Scientist: How does a binder grip a helical surface that mixes exposed hydrophobic side chains with many acidic ones? The target is an NYN domain-containing protein from Camelineae, and the binder is a nanobody, each numbered sequentially along the chain shown.

Target: MLLGGVPTGVFWDTVDCKISDDRSVAEVTQNIKKKLTEVGIDGTDVVSIRAYGDDDDDGKDHDFNSAGVSFTHSPAGERDARHDQIFSDVFSWVKENPAPANLVLFMDMGDPTDEFESIVIYLLMKSNYRYLLGLELP

Starting nanobody: QVQLVESGGALVQPGGSLRLSCAASGFTYEILRSRWYRQAPGKEREWVAGMVFPNGKTSYEDSVKGRFTISRDDARNTVYLQMNSLKPEDTAVYYCNVFSYDNYWGQGTQVTVSS

Colleague: It has to cover the greasy patches without leaving buried charges unpartnered. Initially, the binder's R33 and R35 pair with target aspartates, while its L32, F99 and Y101 lie against the target's F91. All structures and effects here come from a prediction model, so real binding may differ. Each trial is compared with the baseline, the best design so far.

Scientist: What does Y101E do in CDR3?

Colleague: It is predicted to stabilize the complex and enters the baseline. The tyrosine rested against the target's F91, whereas the glutamate only grazes S88, F91 and K95. An acid may suit the neighbourhood of that lysine, but no salt bridge appears here, so the contacts leave the gain unexplained.

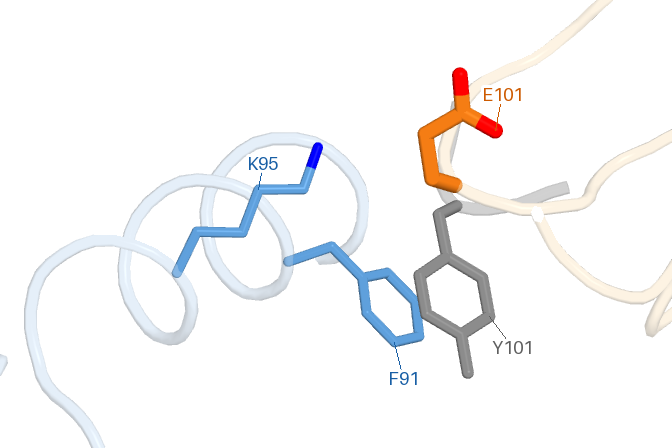
Y101E near the target's F91 and K95, with the old side chain gray, the new one orange and target residues blue. In every panel, a dashed line is a polar contact in that particular model; the text goes by what most predictions agree on, which may be fewer bonds.

Scientist: And P54Y in CDR2, with D102N and N103S in CDR3?

Colleague: The predicted effect is positive, and all three are carried forward. Proline touched the target's I119, and the larger tyrosine also reaches L123, plausibly burying more hydrophobic surface. Binder position 102 loses its hydrogen bond to target S88, which the backbone of E101 now engages, while S103 keeps the bond to target D84. No single replacement can take the credit.

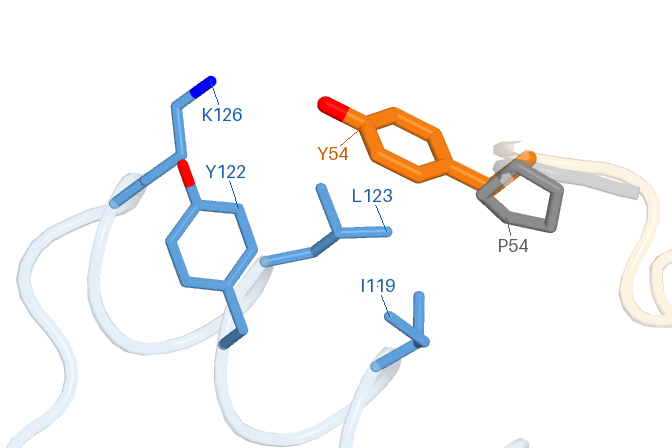
P54Y beside the target's I119, Y122, L123 and K126.

Scientist: What about R33K in CDR1, with K57R and S59N in CDR2?

Colleague: This variant is predicted to bind much more weakly, so the baseline stays. K33 keeps arginine's salt bridge to target D84 and its contact with F116. R57 moves from the target's E115 to T113 and D114, where N59 adds hydrogen bonds. The binder's W47 and V52 lose packing on target T113 and I119, but the contacts hardly account for so large a decline.

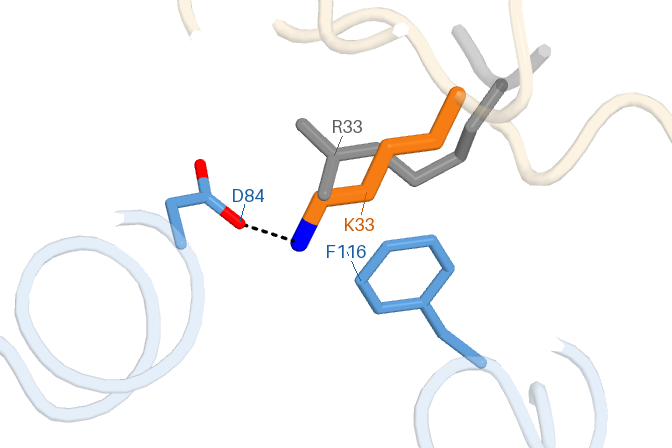
R33K with the target's D84 and F116.

Scientist: Suppose S59N comes with F99G in CDR3.

Colleague: The pair is predicted to destabilize the complex severely, and no reliable binding arrangement emerges. S59 only brushed the target's P112, but F99 nestled among its D84, F87, S88, F91 and F116. Glycine would leave that space empty, which is the likelier cause, though the replacements are not separated.

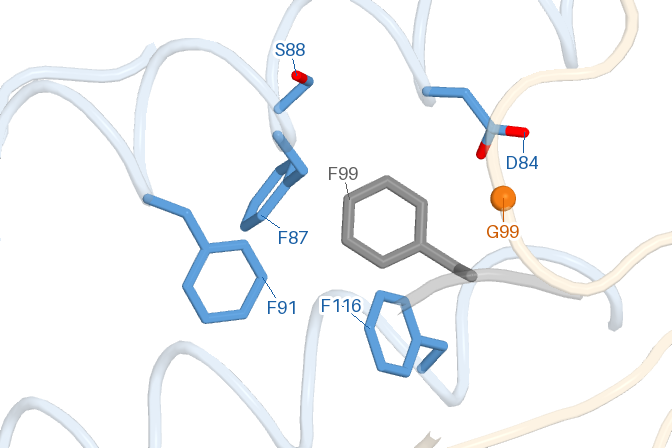
F99G laid onto the earlier design's pose, with the target's D84, F87, S88, F91 and F116.

Scientist: How do R33G and E101Y fare?

Colleague: The predicted effect is strongly negative, with no dependable placement of the nanobody. Glycine cannot supply arginine's salt bridge to target D84 or its packing on F116. Tyrosine at 101, where the backbone bonded to target S88, also reverses an earlier gain, so both may contribute.

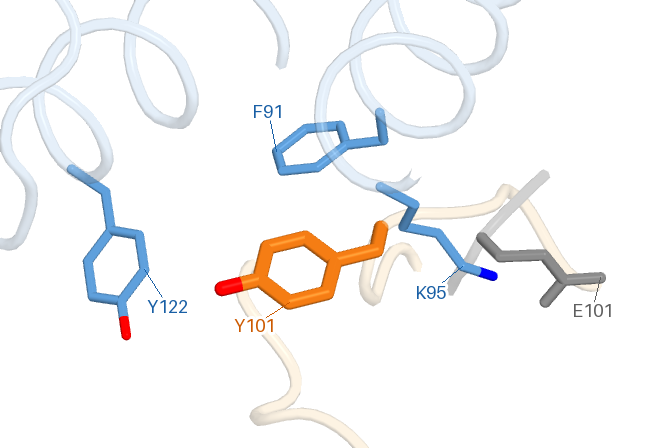
E101Y near the target's F91, K95 and Y122.

Scientist: What happens with L32A in CDR1 and Y54I?

Colleague: Much weaker binding is predicted, and the nanobody shifts. Leucine lay against the target's F91 and F116, while alanine scarcely reaches F116. I54 keeps target I119 but gives up L123, and the binder's Y29 loses a hydrogen bond to target K95. Both smaller side chains probably leave hydrophobic surface uncovered.

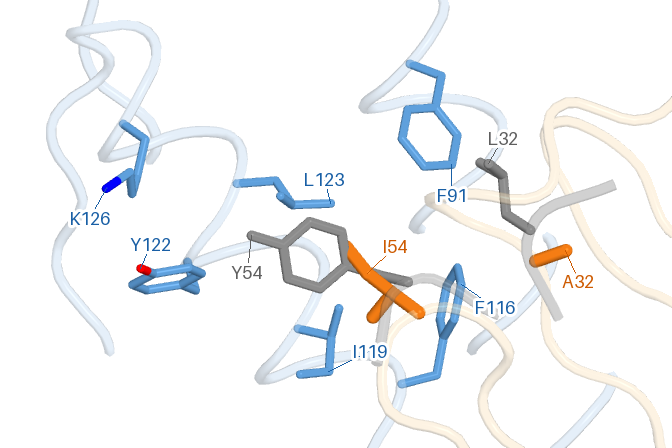
Y54I and L32A among the target's F91, F116, I119, Y122, L123 and K126.

Scientist: And R35H alone, in CDR1?

Colleague: It is predicted to destabilize the complex greatly. Arginine formed a salt bridge with target D84 and a hydrogen bond to the T113 backbone. Histidine bonds to target D80 instead, the binder's R33 also engages D80, and its Y37 loses that partner. A shorter, mostly neutral side chain seems a poor match for these acids.

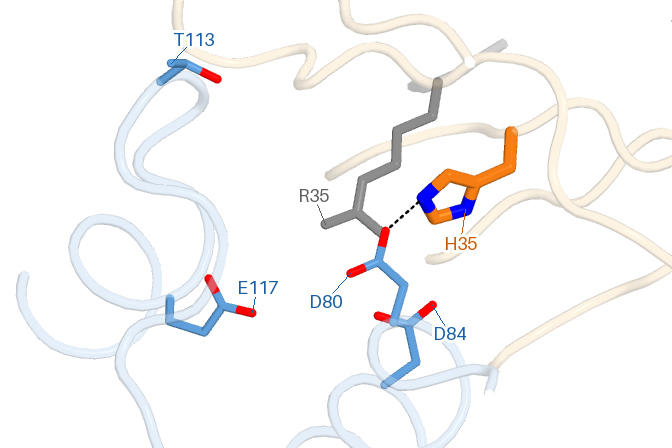
R35H with the target's D80, D84, T113 and E117.

Scientist: What if R35H is combined with L32W and, in CDR2, N55M?

Colleague: The predicted effect is sharply negative, leaving no trustworthy pose. Tryptophan might crowd the target's F91 and F116, where leucine sat, while N55 had only skimmed E115 and I119. Since R35H is damaging by itself, this says little about the other two.

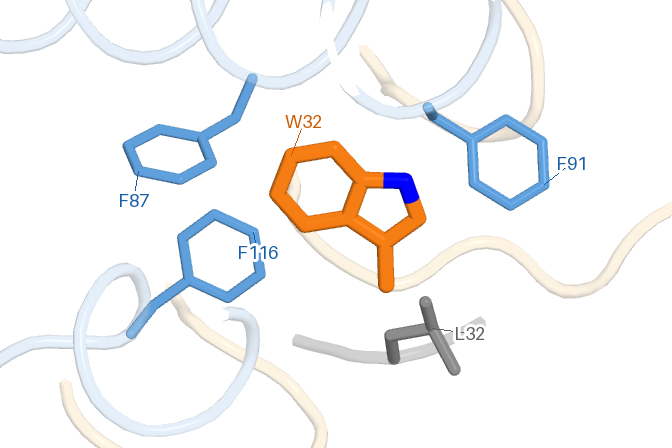
L32W beside the target's F87, F91 and F116.

Scientist: What do Y29S and R33Y do in CDR1?

Colleague: Together they are predicted to bind more tightly and become part of the baseline. S29 gives up tyrosine's hydrogen bond to target K95 and just grazes Y122. Y33 trades the salt bridge with target D84 for a hydrogen bond and leans on E115 and I119 instead of F116. The nanobody shifts, bringing its L32 onto target S118 and I119 and its E30 onto Y122. That new fit may explain the gain, though neither replacement is isolated.

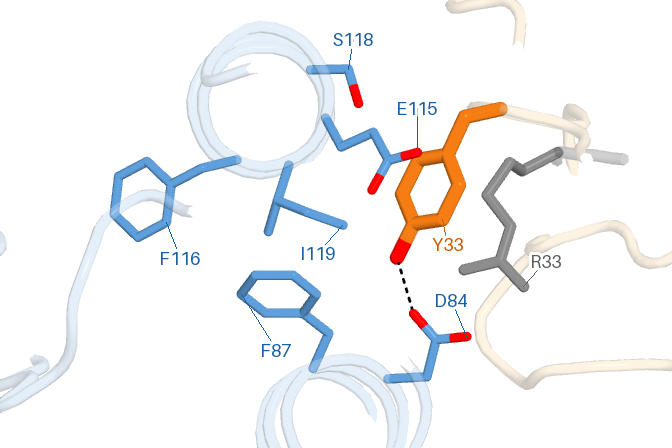
R33Y among the target's D84, F87, E115, F116, S118 and I119.

Scientist: From there, how do N55Y and F99H fare?

Colleague: They are predicted to destabilize the complex heavily, and no convincing pose remains, so neither is kept. N55 had been hydrogen bonding to target D114, and F99 contacted a patch including F87, F91 and I119. Histidine may be too polar for that patch, and tyrosine may not reproduce asparagine's bond.

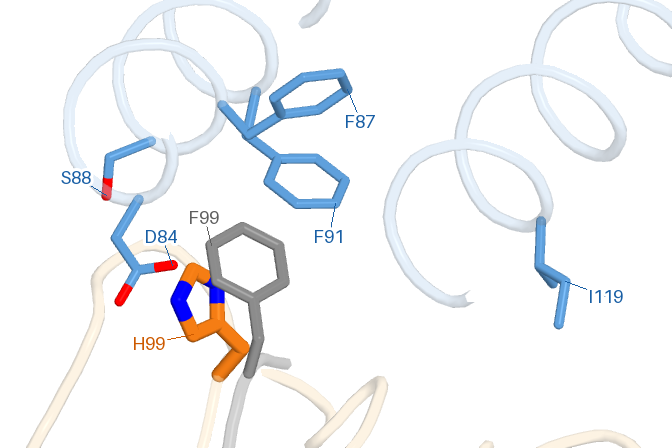
F99H with the target's D84, F87, S88, F91 and I119.

Scientist: And Y33H with E101V?

Colleague: Binding is predicted to be far weaker. H33 lacks tyrosine's hydrogen bond to target D84 and rests on F116. In the baseline, E101 touches target F91 and forms a salt bridge with K95, whereas valine offers only a backbone bond to S88. The pose moves, and the binder's L32 leaves target S118 and I119. Either lost polar link could be responsible.

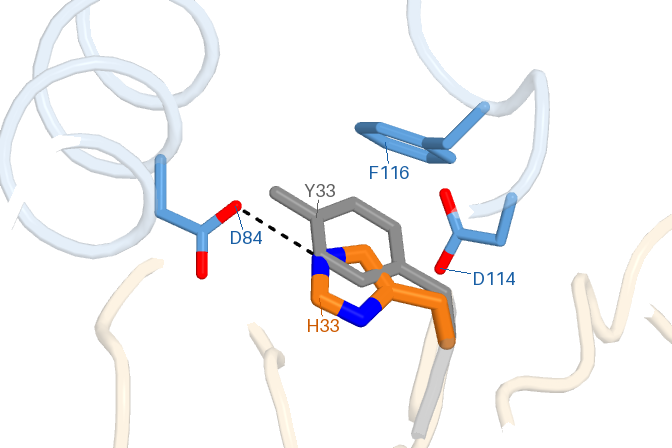
Y33H with the target's D84, D114 and F116, the old binder laid onto the new pose.

Scientist: What does R35Y do by itself?

Colleague: Its predicted effect is strongly negative, and the nanobody has no reliable position. In this baseline, arginine lies against target D80 and forms salt bridges with D84 and E115. A neutral ring cannot balance those charges, which fits the result with histidine.

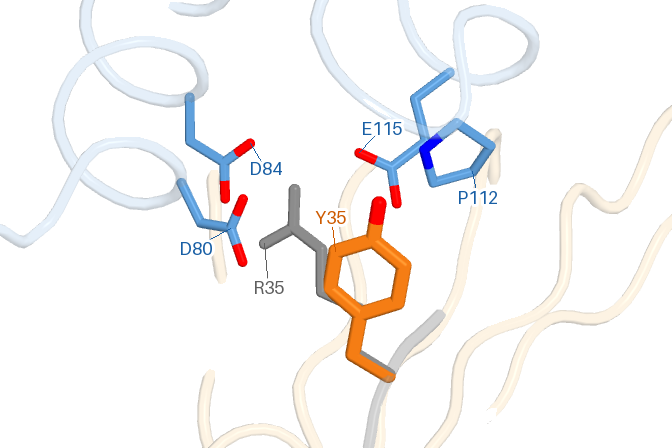
R35Y laid onto the earlier design's pose, with the target's D80, D84, P112 and E115.

Scientist: And L32M?

Colleague: Predicted binding is essentially unchanged, so leucine stays. Methionine keeps the target's Y122 and exchanges S118 and I119 for F91, while the binder's E30 loses Y122. A flexible hydrophobic chain of similar size apparently finds a comparable fit.

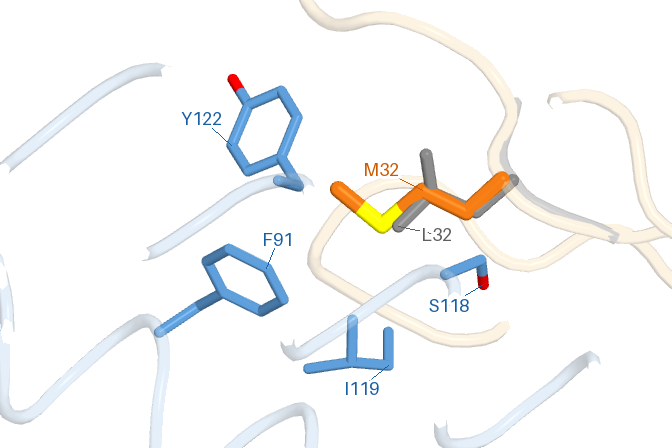
L32M among the target's F91, S118, I119 and Y122.

Scientist: What about R35K, Y54S and N55Y?

Colleague: A large destabilization is predicted, with a displaced pose. Lysine stays positive but leaves the target's D80, D84 and E115 for T113, F116 and E117. Serine loses Y54's hydrogen bond to target E117 and its packing on S118 and I121, finding no lasting partner. Y55 swaps the bond to target D114 for contact with I119. Charge alone may not suffice at binder position 35, but the other replacements cloud that inference.

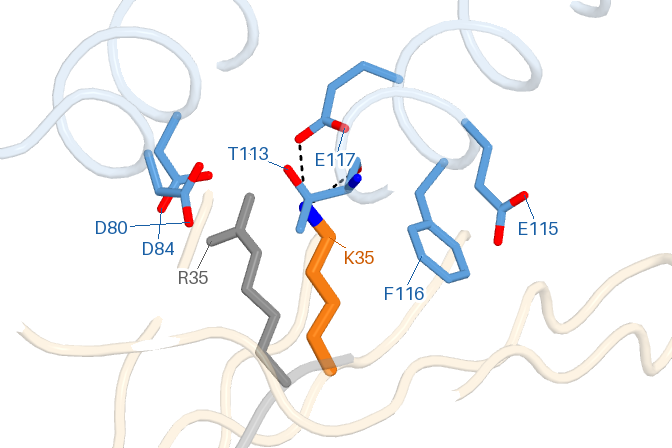
R35K with the target's D80, D84, T113, E115, F116 and E117.

Scientist: How does L32I with N102D turn out?

Colleague: This variant is predicted to bind far more weakly, and its contacts do not show why. Isoleucine keeps the target's S118, I119 and Y122 and adds F91, while aspartate still bonds to S88. Isoleucine's branching or an extra negative charge near an acidic surface could be costly.

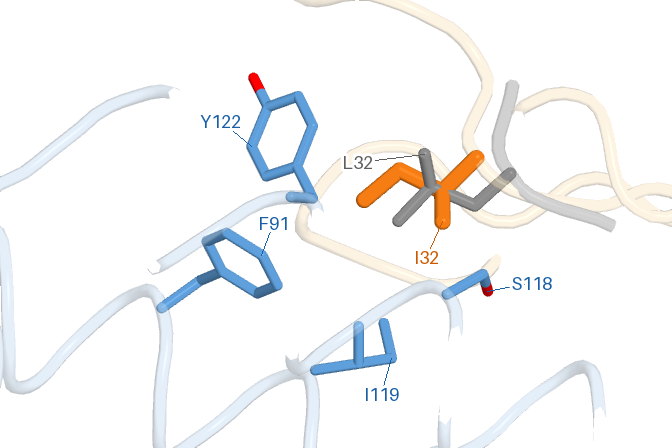
L32I beside the target's F91, S118, I119 and Y122.

Scientist: And Y54L with F99Y?

Colleague: The predicted effect is severely negative, with no credible docking arrangement. Leucine cannot make Y54's hydrogen bond to target E117, and tyrosine at 99 might push a hydroxyl into the patch around target F87 and F91. Either or both could matter.

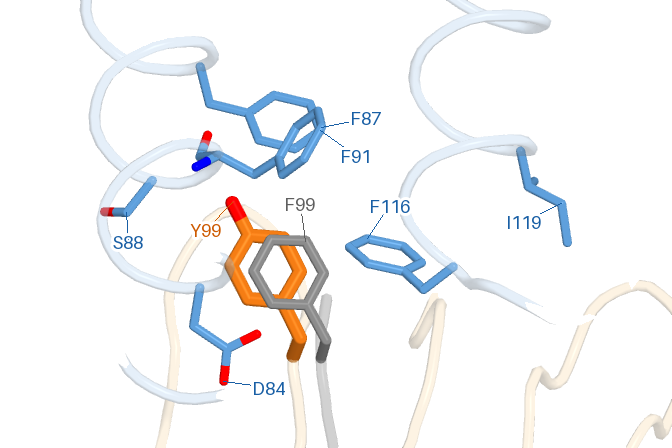
F99Y among the target's D84, F87, S88, F91, F116 and I119.

Scientist: What does N102S do?

Colleague: It is predicted to leave stability about the same, and asparagine remains. Serine loses the hydrogen bond to target S88 and only brushes it, suggesting that this bond contributes little.

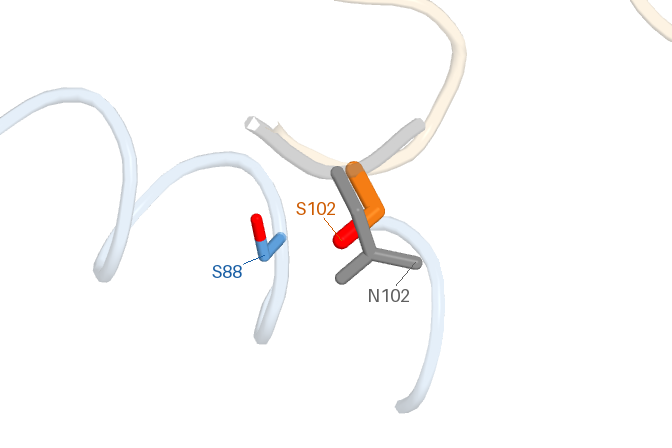
N102S next to the target's S88.

Scientist: Which design is best overall?

Colleague: The one carrying Y29S, R33Y, P54Y, Y101E, D102N and N103S. It is predicted to bind much more tightly than the start, with a confidently modelled interface.

Final nanobody: QVQLVESGGALVQPGGSLRLSCAASGFTSEILYSRWYRQAPGKEREWVAGMVFYNGKTSYEDSVKGRFTISRDDARNTVYLQMNSLKPEDTAVYYCNVFSENSYWGQGTQVTVSS

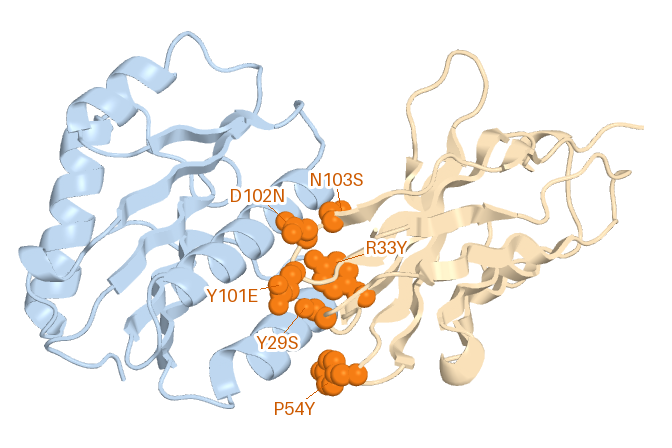
The whole final complex, target pale blue and binder pale orange, with side chains that differ from the start as orange spheres.

Scientist: So what does this target want from a binder?

Colleague: The predictions favor hydrophobic cover surrounded by well-placed polar partners. The clearest preference is arginine at binder position 35, facing the target's D80, D84 and E115. Glutamate is favored over tyrosine at 101, near target K95. At 32, leucine or methionine suits the surface beside target Y122, and 102 accepts asparagine or serine.

Combined replacements give less certain support for phenylalanine at binder position 99, against target F87 and F91, and for tyrosines at 33 and 54, which both pack and hydrogen bond, to target D84 and E117 respectively. The binder's Y37 and S103 add bonds to target D80 and D84, and its N55 and K57 engage D114.

The predictions argue against neutral rings at binder position 35 and, more tentatively, against shrinking 32 or 54, or making 99 smaller or more polar. Even conservative replacements deserve caution, since preserving contacts does not always preserve predicted binding.